# Side-chain replacements in a minibinder against an aspartyl protease

The target is an aspartyl protease.

Target sequence: MGLLYIQGTVTGPTGEQDTLQFLLDTGVIYTVLPLETWRKIRLKPQRSICCRLSDGTVLARKVAECHIRVTQGNRSTPVVLGEQNDEALLGMVTLEELGMVMNILTRRIQPLRMIIA

Starting binder: SEELRRQIRAVEDEMTRYTRLLARVRAENPPSPDDPLGIHEYNDPRVEEYLAKKRELNARYARLKAELAALQ

The predicted pose of the binder on its target:
Amino acid sequence: MGLLYIQGTVTGPTGEQDTLQFLLDTGVIYTVLPLETWRKIRLKPQRSICCRLSDGTVLARKVAECHIRVTQGNRSTPVVLGEQNDEALLGMVTLEELGMVMNILTRRIQPLRMIIA
Amino acid sequence: SEELRRQIRAVEDEMTRYTRLLARVRAENPPSPDDPLGIHEYNDPRVEEYLAKKRELNARYARLKAELAALQ
Repeated sequence: MGLLYIQGTVTGPTGEQDTLQFLLDTGVIYTVLPLETWRKIRLKPQRSICCRLSDGTVLARKVAECHIRVTQGNRSTPVVLGEQNDEALLGMVTLEELGMVMNILTRRIQPLRMIIA
Repeated sequence: SEELRRQIRAVEDEMTRYTRLLARVRAENPPSPDDPLGIHEYNDPRVEEYLAKKRELNARYARLKAELAALQ
């Protein structure tokens, strides 16, 4: 089974947009935007969150709100302002807000059963 | 310290290399718009390999930056 992506368009507070391919990743809490994307749509840090790595290292990450549109819907969602080379990830909070978590599980199961049948 | 900053720059350069490789593979395999859920799957093993490499580098990058911050 390969990696699952969805196309999404994000819109910043001044109306600029960027369309990108998000990796669907239920292993991360917050959606992550690449550096070039959140700069293009002019997001500014609104708050910080603390993240703990498996080795106990604590990092601060900047977070902002932006609008995201995908096939399933659109809404305002918190995003981590990614650093250079961070990939676009669609995280658990955004997936839950869009009602996508059950659809992702169903898709993985349904395609495999259809192939076998 | 200067050694930590040098190591951070080296990891950034390597991550940039894999970012470019991923962009090229994805451009060779554009997504199909036909999925009714708007979800598409990349089955090219290079995509998974390059993402895994980037995750390893990103973890190392995060640790180095935390080490540098602790010295200040």

Structures and binding changes alike come from a computational model of the interface, not from measurement.

## L22D and A62D

The starting binder is our working design. Its L22, in helix 1, grazes target E87, and its A62, in helix 2, rests against target L59. Could L22D with A62D weaken the predicted interaction?

Result: Yes, it likely weakens it greatly, and the mutant cannot be placed reliably. Acid beside a glutamate and charge against a leucine are both plausible causes. Neither replacement is kept.

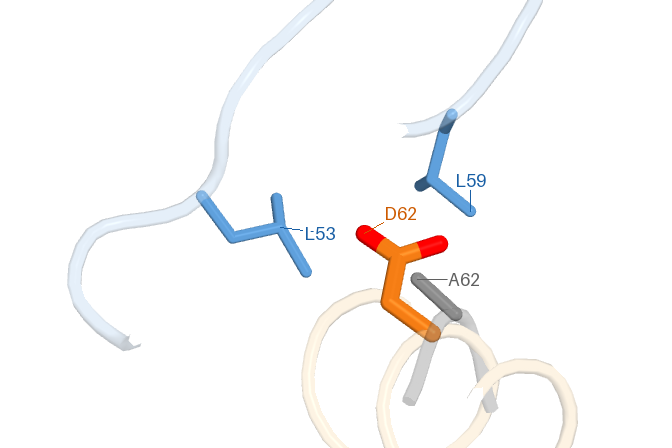
A62D near target L53 and L59, overlaid on the earlier pose, with the old side chain gray, the new one orange and target residues blue. Here and below, any dashes link polar atoms that lie close in one sampled model; the text goes by what most predictions agree on, which may be fewer bonds.

## E41F

Binder E41, on the strand, hydrogen-bonds to the backbone of target G2 and lies against target G2 and L4. What would you expect from E41F?

Result: Expect much weaker binding, with no trustworthy pose. Phenylalanine cannot make that hydrogen bond, and its ring may crowd the site.

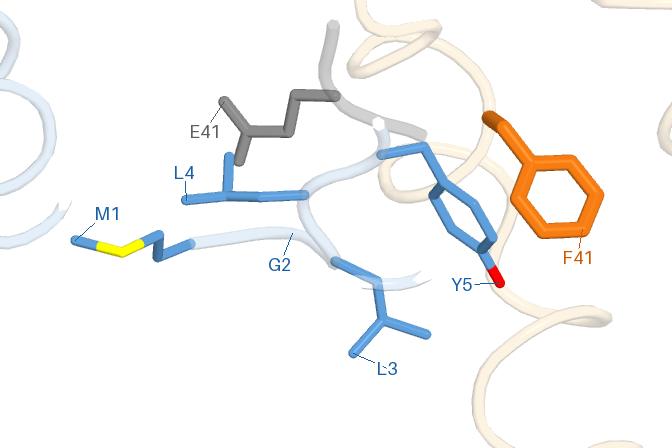
E41F beside target M1 through Y5, overlaid on the earlier pose.

## E41G

E41G removes the side chain that meets target G2 and L4. Can you tell whether this makes a weaker binder?

Result: Yes, a weaker one, by prediction. G41 keeps no lasting contact and the pose shifts. Binder Y42 gains target Q21, but binder R26 loses target Y5 and binder D35 loses its salt bridge to target R107. The glutamate may help hold the binder in position.

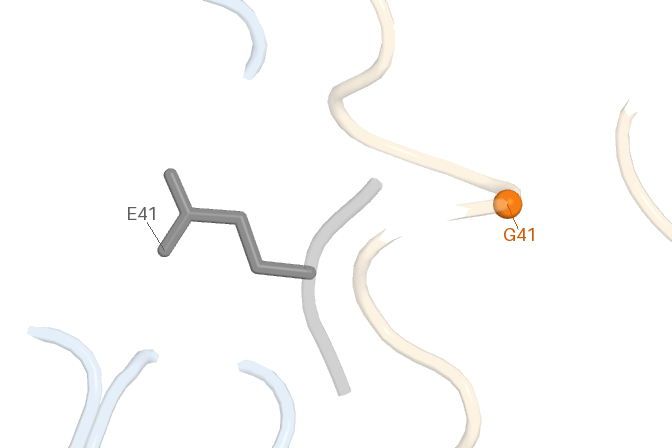
E41G, with the old binder overlaid on the new pose and no target residue near enough to draw.

## E41K and K65N

Binder E41 bonds to target G2, while binder K65, in helix 2, forms a salt bridge with target E83. Could E41K with K65N weaken the modelled interaction?

Result: Yes, probably by a lot, and no dependable pose emerges. Reversing one charge and removing another could each contribute.

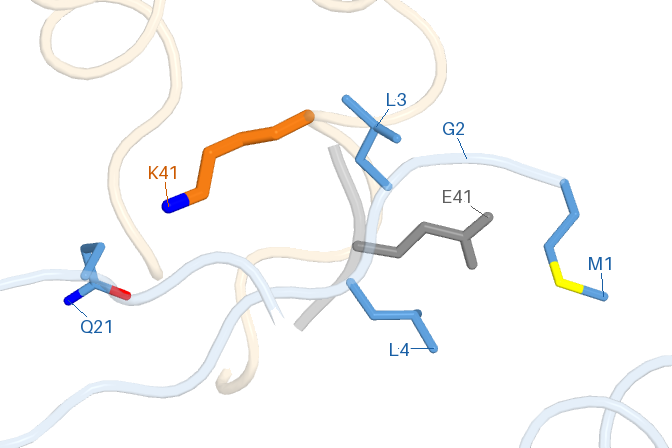
E41K near target M1 through L4 and Q21, overlaid on the earlier pose.

## D35N and K54Y

Binder D35, in a loop, pairs with target R107. Binder K54, in helix 2, lies against target N85, hydrogen-bonds to its backbone and pairs with target E87. What would you expect from D35N with K54Y?

Result: Expect far weaker binding, with the placement uncertain. Neither new residue is charged, so the loss of either salt bridge, or both, may be responsible.

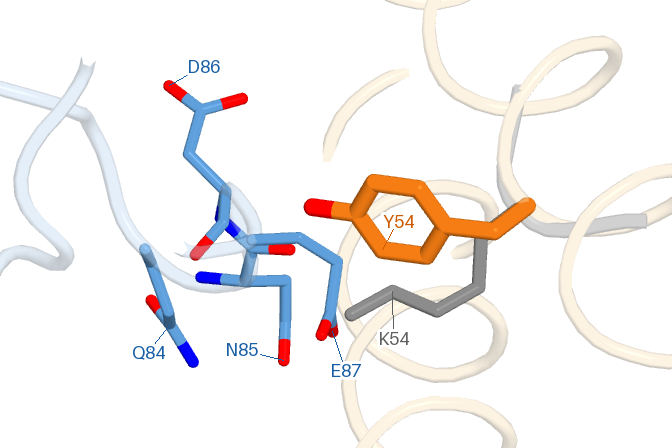
K54Y beside target Q84 through E87, overlaid on the earlier pose.

## R26E and E48Q

Binder R26, in helix 1, rests on and hydrogen-bonds to target Y5, and pairs with target E87. Binder E48, in helix 2, brushes target L3. Do R26E and E48Q make a weaker binder?

Result: Yes, a much weaker one in the model, with no reliable pose. Repulsion between binder E26 and target E87 is a reasonable suspect, though the replacements are not separated. The working design remains the starting one.

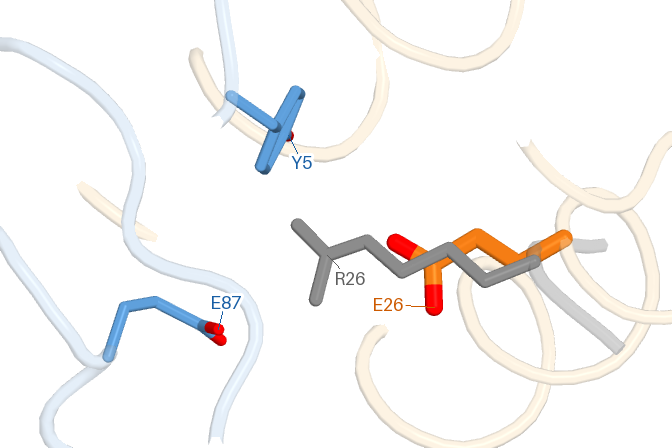
R26E with target Y5 and E87.

## L37I and E41V

Binder L37, in a loop, makes a backbone hydrogen bond to target Q72, and binder E41 bonds to target G2 and touches target L4. Could L37I with E41V weaken the predicted interaction?

Result: Yes, it likely weakens it. I37 only skims target T71 and Q72, while V41 touches target G2 but not L4. Both positions lose hydrogen bonding, so either could explain the decline.

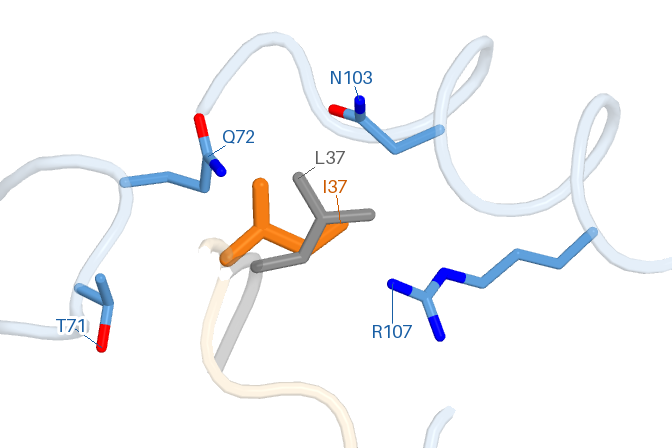
L37I with target T71, Q72, N103 and R107.

## N43E

Binder N43, in the loop after the strand, makes glancing contact with target M1 and G2. What would you expect from N43E?

Result: Expect roughly unchanged binding. E43 just brushes target G2, suggesting that the position is too peripheral for this charge to matter. N43 stays.

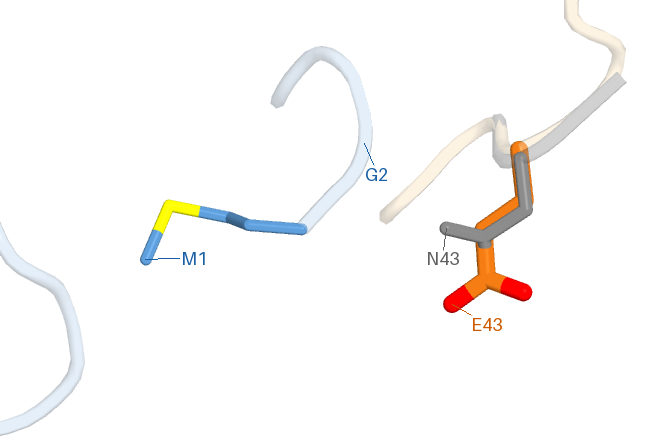
N43E with target M1 and G2.

## A59E and Y61K

In helix 2, binder A59 has no consistent partner and binder Y61 grazes target E83. Would you say A59E with Y61K makes a weaker binder?

Result: Not weaker; it is predicted to be stronger. K61 forms a salt bridge with target E83 and E59 brushes target L53, although binder R26 no longer rests on target Y5. The new charge pair is an attractive explanation, but neither replacement is tested alone. This mutant becomes the working design.

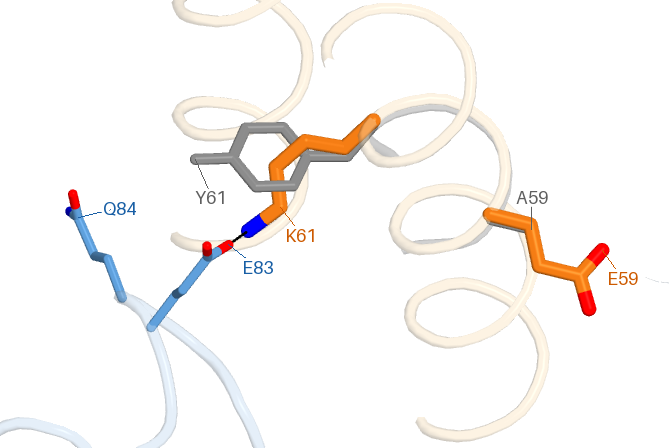
Y61K and A59E, with target E83 and Q84.

## Y42F

Binder Y42, on the strand, hydrogen-bonds backbone to backbone with target L3 and leans on target Y5. Could Y42F weaken the modelled interaction?

Result: Unlikely; it should stay similar. F42 preserves both contacts, so the hydroxyl appears dispensable. The working design keeps Y42.

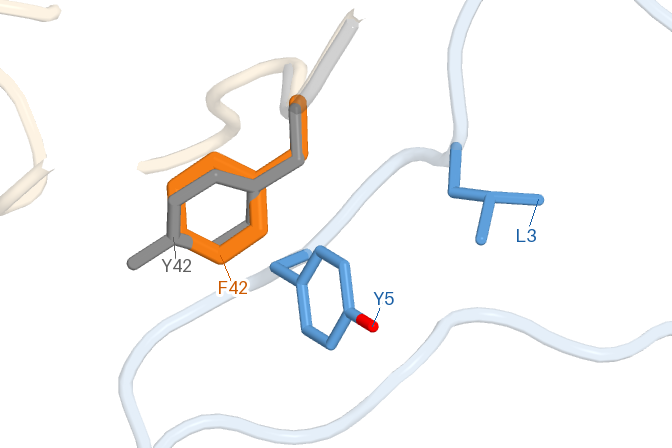
Y42F with target L3 and Y5.

## R26I

In the working design, binder R26 hydrogen-bonds to target Y5 and forms a salt bridge with target E87. What would you expect from R26I?

Result: Expect weaker binding. I26 sits against target Y5, but that nonpolar contact apparently cannot replace the arginine's polar ones. The need for a positive charge here would also fit the R26E mutant.

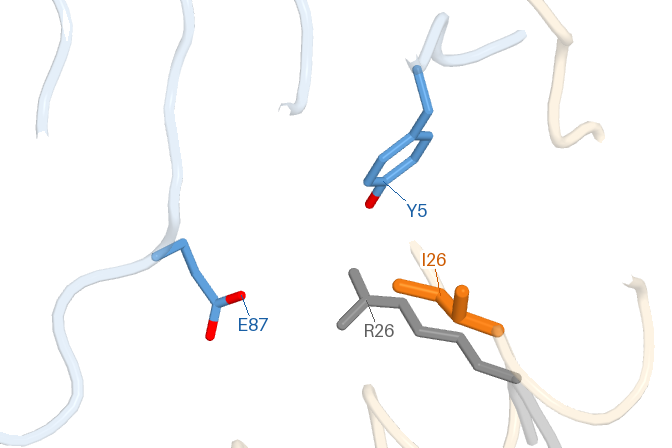
R26I with target Y5 and E87.

## K54M

Binder K54 touches target N85, bonds to its backbone and pairs with target E87. Does K54M, similar in shape but uncharged, make a weaker binder?

Result: Yes, a far weaker one, by prediction. M54 still touches target N85, but the hydrogen bond and salt bridge vanish. New contacts from binder L37 to target N103 and binder A62 to target L53 do not compensate. The lysine's charged tip seems to be what matters, consistent with the K54Y mutant.

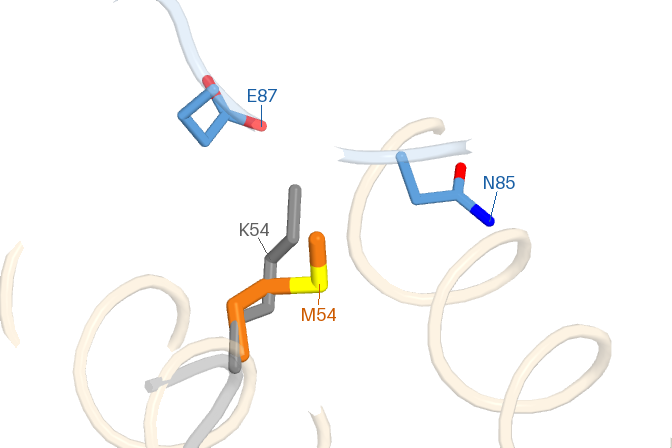
K54M with target N85 and E87.

## E41Y

Binder E41 still bonds to target G2 and lies against target L4. Could E41Y, a ring with a hydroxyl, weaken the predicted interaction?

Result: Yes, it likely weakens it severely, leaving the pose unresolved. As with phenylalanine, the ring may be too bulky, and the hydroxyl seems no substitute for the carboxylate.

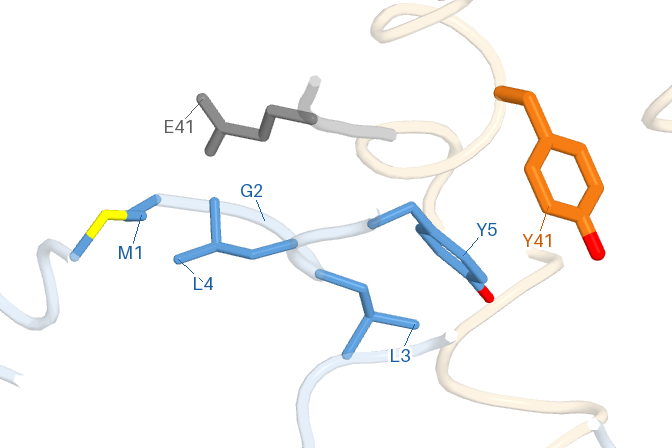
E41Y beside target M1 through Y5, overlaid on the earlier pose.

## E41L and K65P

Binder E41 meets target G2 and L4, and binder K65 pairs with target E83. What would you expect from E41L with K65P?

Result: Expect weaker binding. L41 nestles against target G2, L3 and L4 without the hydrogen bond, and P65 has no stable partner. Proline may also disturb helix 2, so the loss cannot be assigned to either replacement.

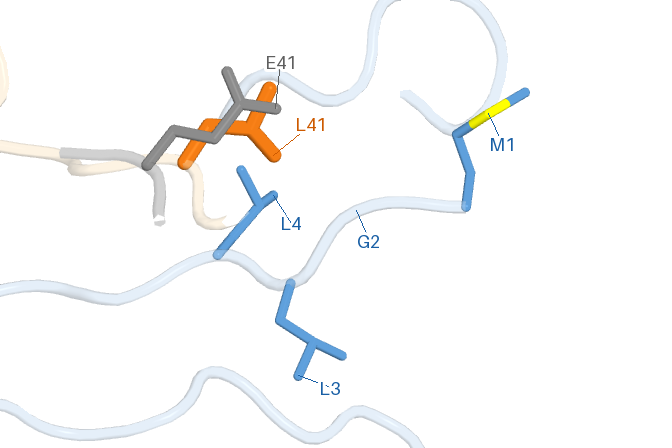
E41L with target M1 through L4.

## E48A

In the working design, binder E48 lies against target L3. Do you think E48A makes a weaker binder?

Result: Not weaker; stronger, according to the model. A48 keeps the contact with target L3, and binder R55 gains a salt bridge to target D25. Alanine may suit a leucine neighbour better than a charged group does, though the contacts do not explain why the new bridge forms. E48A joins A59E and Y61K in the working design.

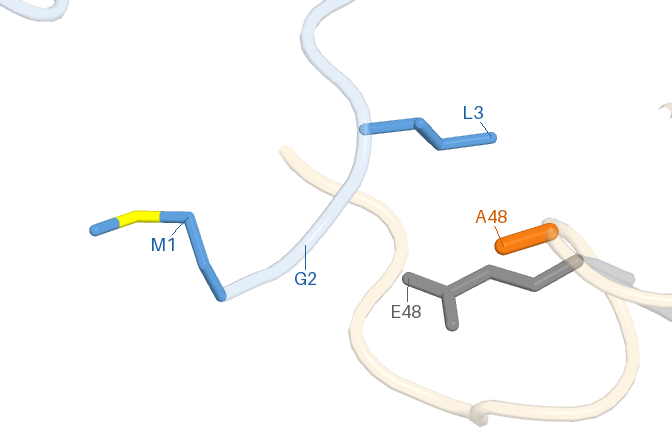
E48A with target M1, G2 and L3.

## E59R

Binder E59 now hydrogen-bonds to target S54. Could E59R weaken the modelled interaction?

Result: Yes, it likely weakens it. R59 loses that bond and merely skims target L53. Binder N58 also loses its hydrogen bond to target D86, while binder I39 gains contact with target I109. Glutamate probably fits here because it can accept a hydrogen bond from the serine, which arginine's side chain cannot.

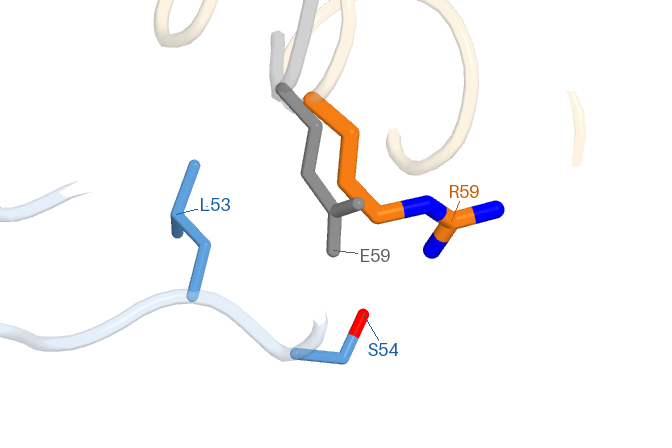
E59R with target L53 and S54.

## E41F and K61Y

Binder E41 bonds to target G2, and binder K61 pairs with target E83. What would you expect from E41F with K61Y, which restores the original tyrosine?

Result: Expect much weaker binding, with no credible placement. E41F alone has a similar predicted effect in the starting design, so we learn little about position 61.

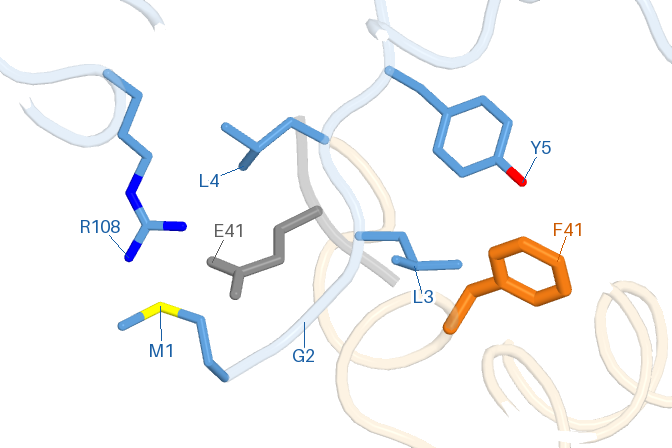
E41F near target M1 through Y5 and R108, overlaid on the earlier pose.

## H40G and E41Y

Binder H40, on the strand, bonds backbone to backbone with target Y5, lies against target Y5 and I6, and hydrogen-bonds to target Q21. Its neighbour E41 bonds to target G2. Do H40G and E41Y make a weaker binder?

Result: Yes, a far weaker one in the model, with the pose undetermined. Glycine removes the histidine side chain and may loosen the strand, but E41Y alone could account for the outcome.

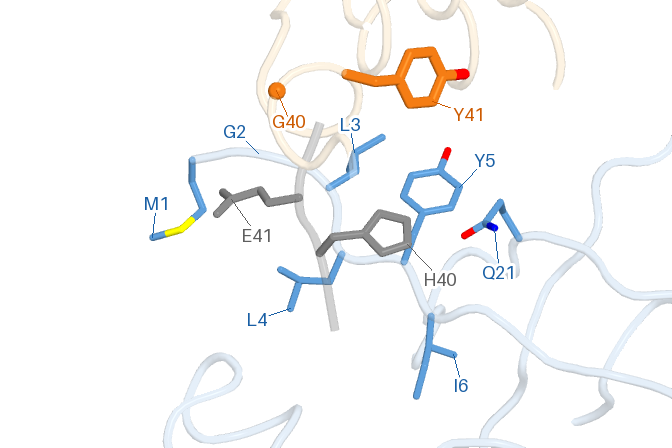
E41Y and H40G near target M1 through I6 and Q21, overlaid on the earlier pose.

## What does this target want?

The best design carries E48A, A59E and Y61K. It is predicted to bind far better than the starting design, and its interface is modelled with confidence.

Final binder: SEELRRQIRAVEDEMTRYTRLLARVRAENPPSPDDPLGIHEYNDPRVAEYLAKKRELNERKARLKAELAALQ

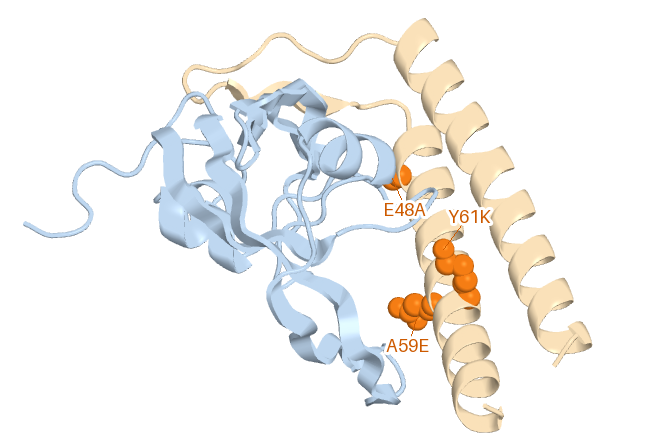
The final complex, with the target pale blue, the binder pale orange and side chains that differ from the start as orange spheres.

The predictions favor a binder strand paired with target L3 and Y5 through the backbones of binder Y42 and H40. Position 42 accepts tyrosine or phenylalanine. Position 41 prefers glutamate, bonded to the backbone of target G2: every mutant altering it fares worse, and aromatic rings are especially costly. Nearby, the small, nonpolar binder A48 suits target L3, while binder I39 lies against target L4, L24 and M100, a contact no replacement tests.

They also favor positive side chains facing the target's acids. Binder K54 and R26 pair with target E87, and single replacements support both, K54 most strongly. Binder K61 and K65 pair with target E83, though these positions are only ever changed alongside others. Binder R55 and R63, both untested, pair with target D25 and D55.

Positive charge is not favored everywhere: position 59, facing target S54, does better with glutamate than arginine. The predictions argue against trading a well-placed polar bond for nonpolar contact alone and, more tentatively, against putting acids beside target E87 or against its leucines.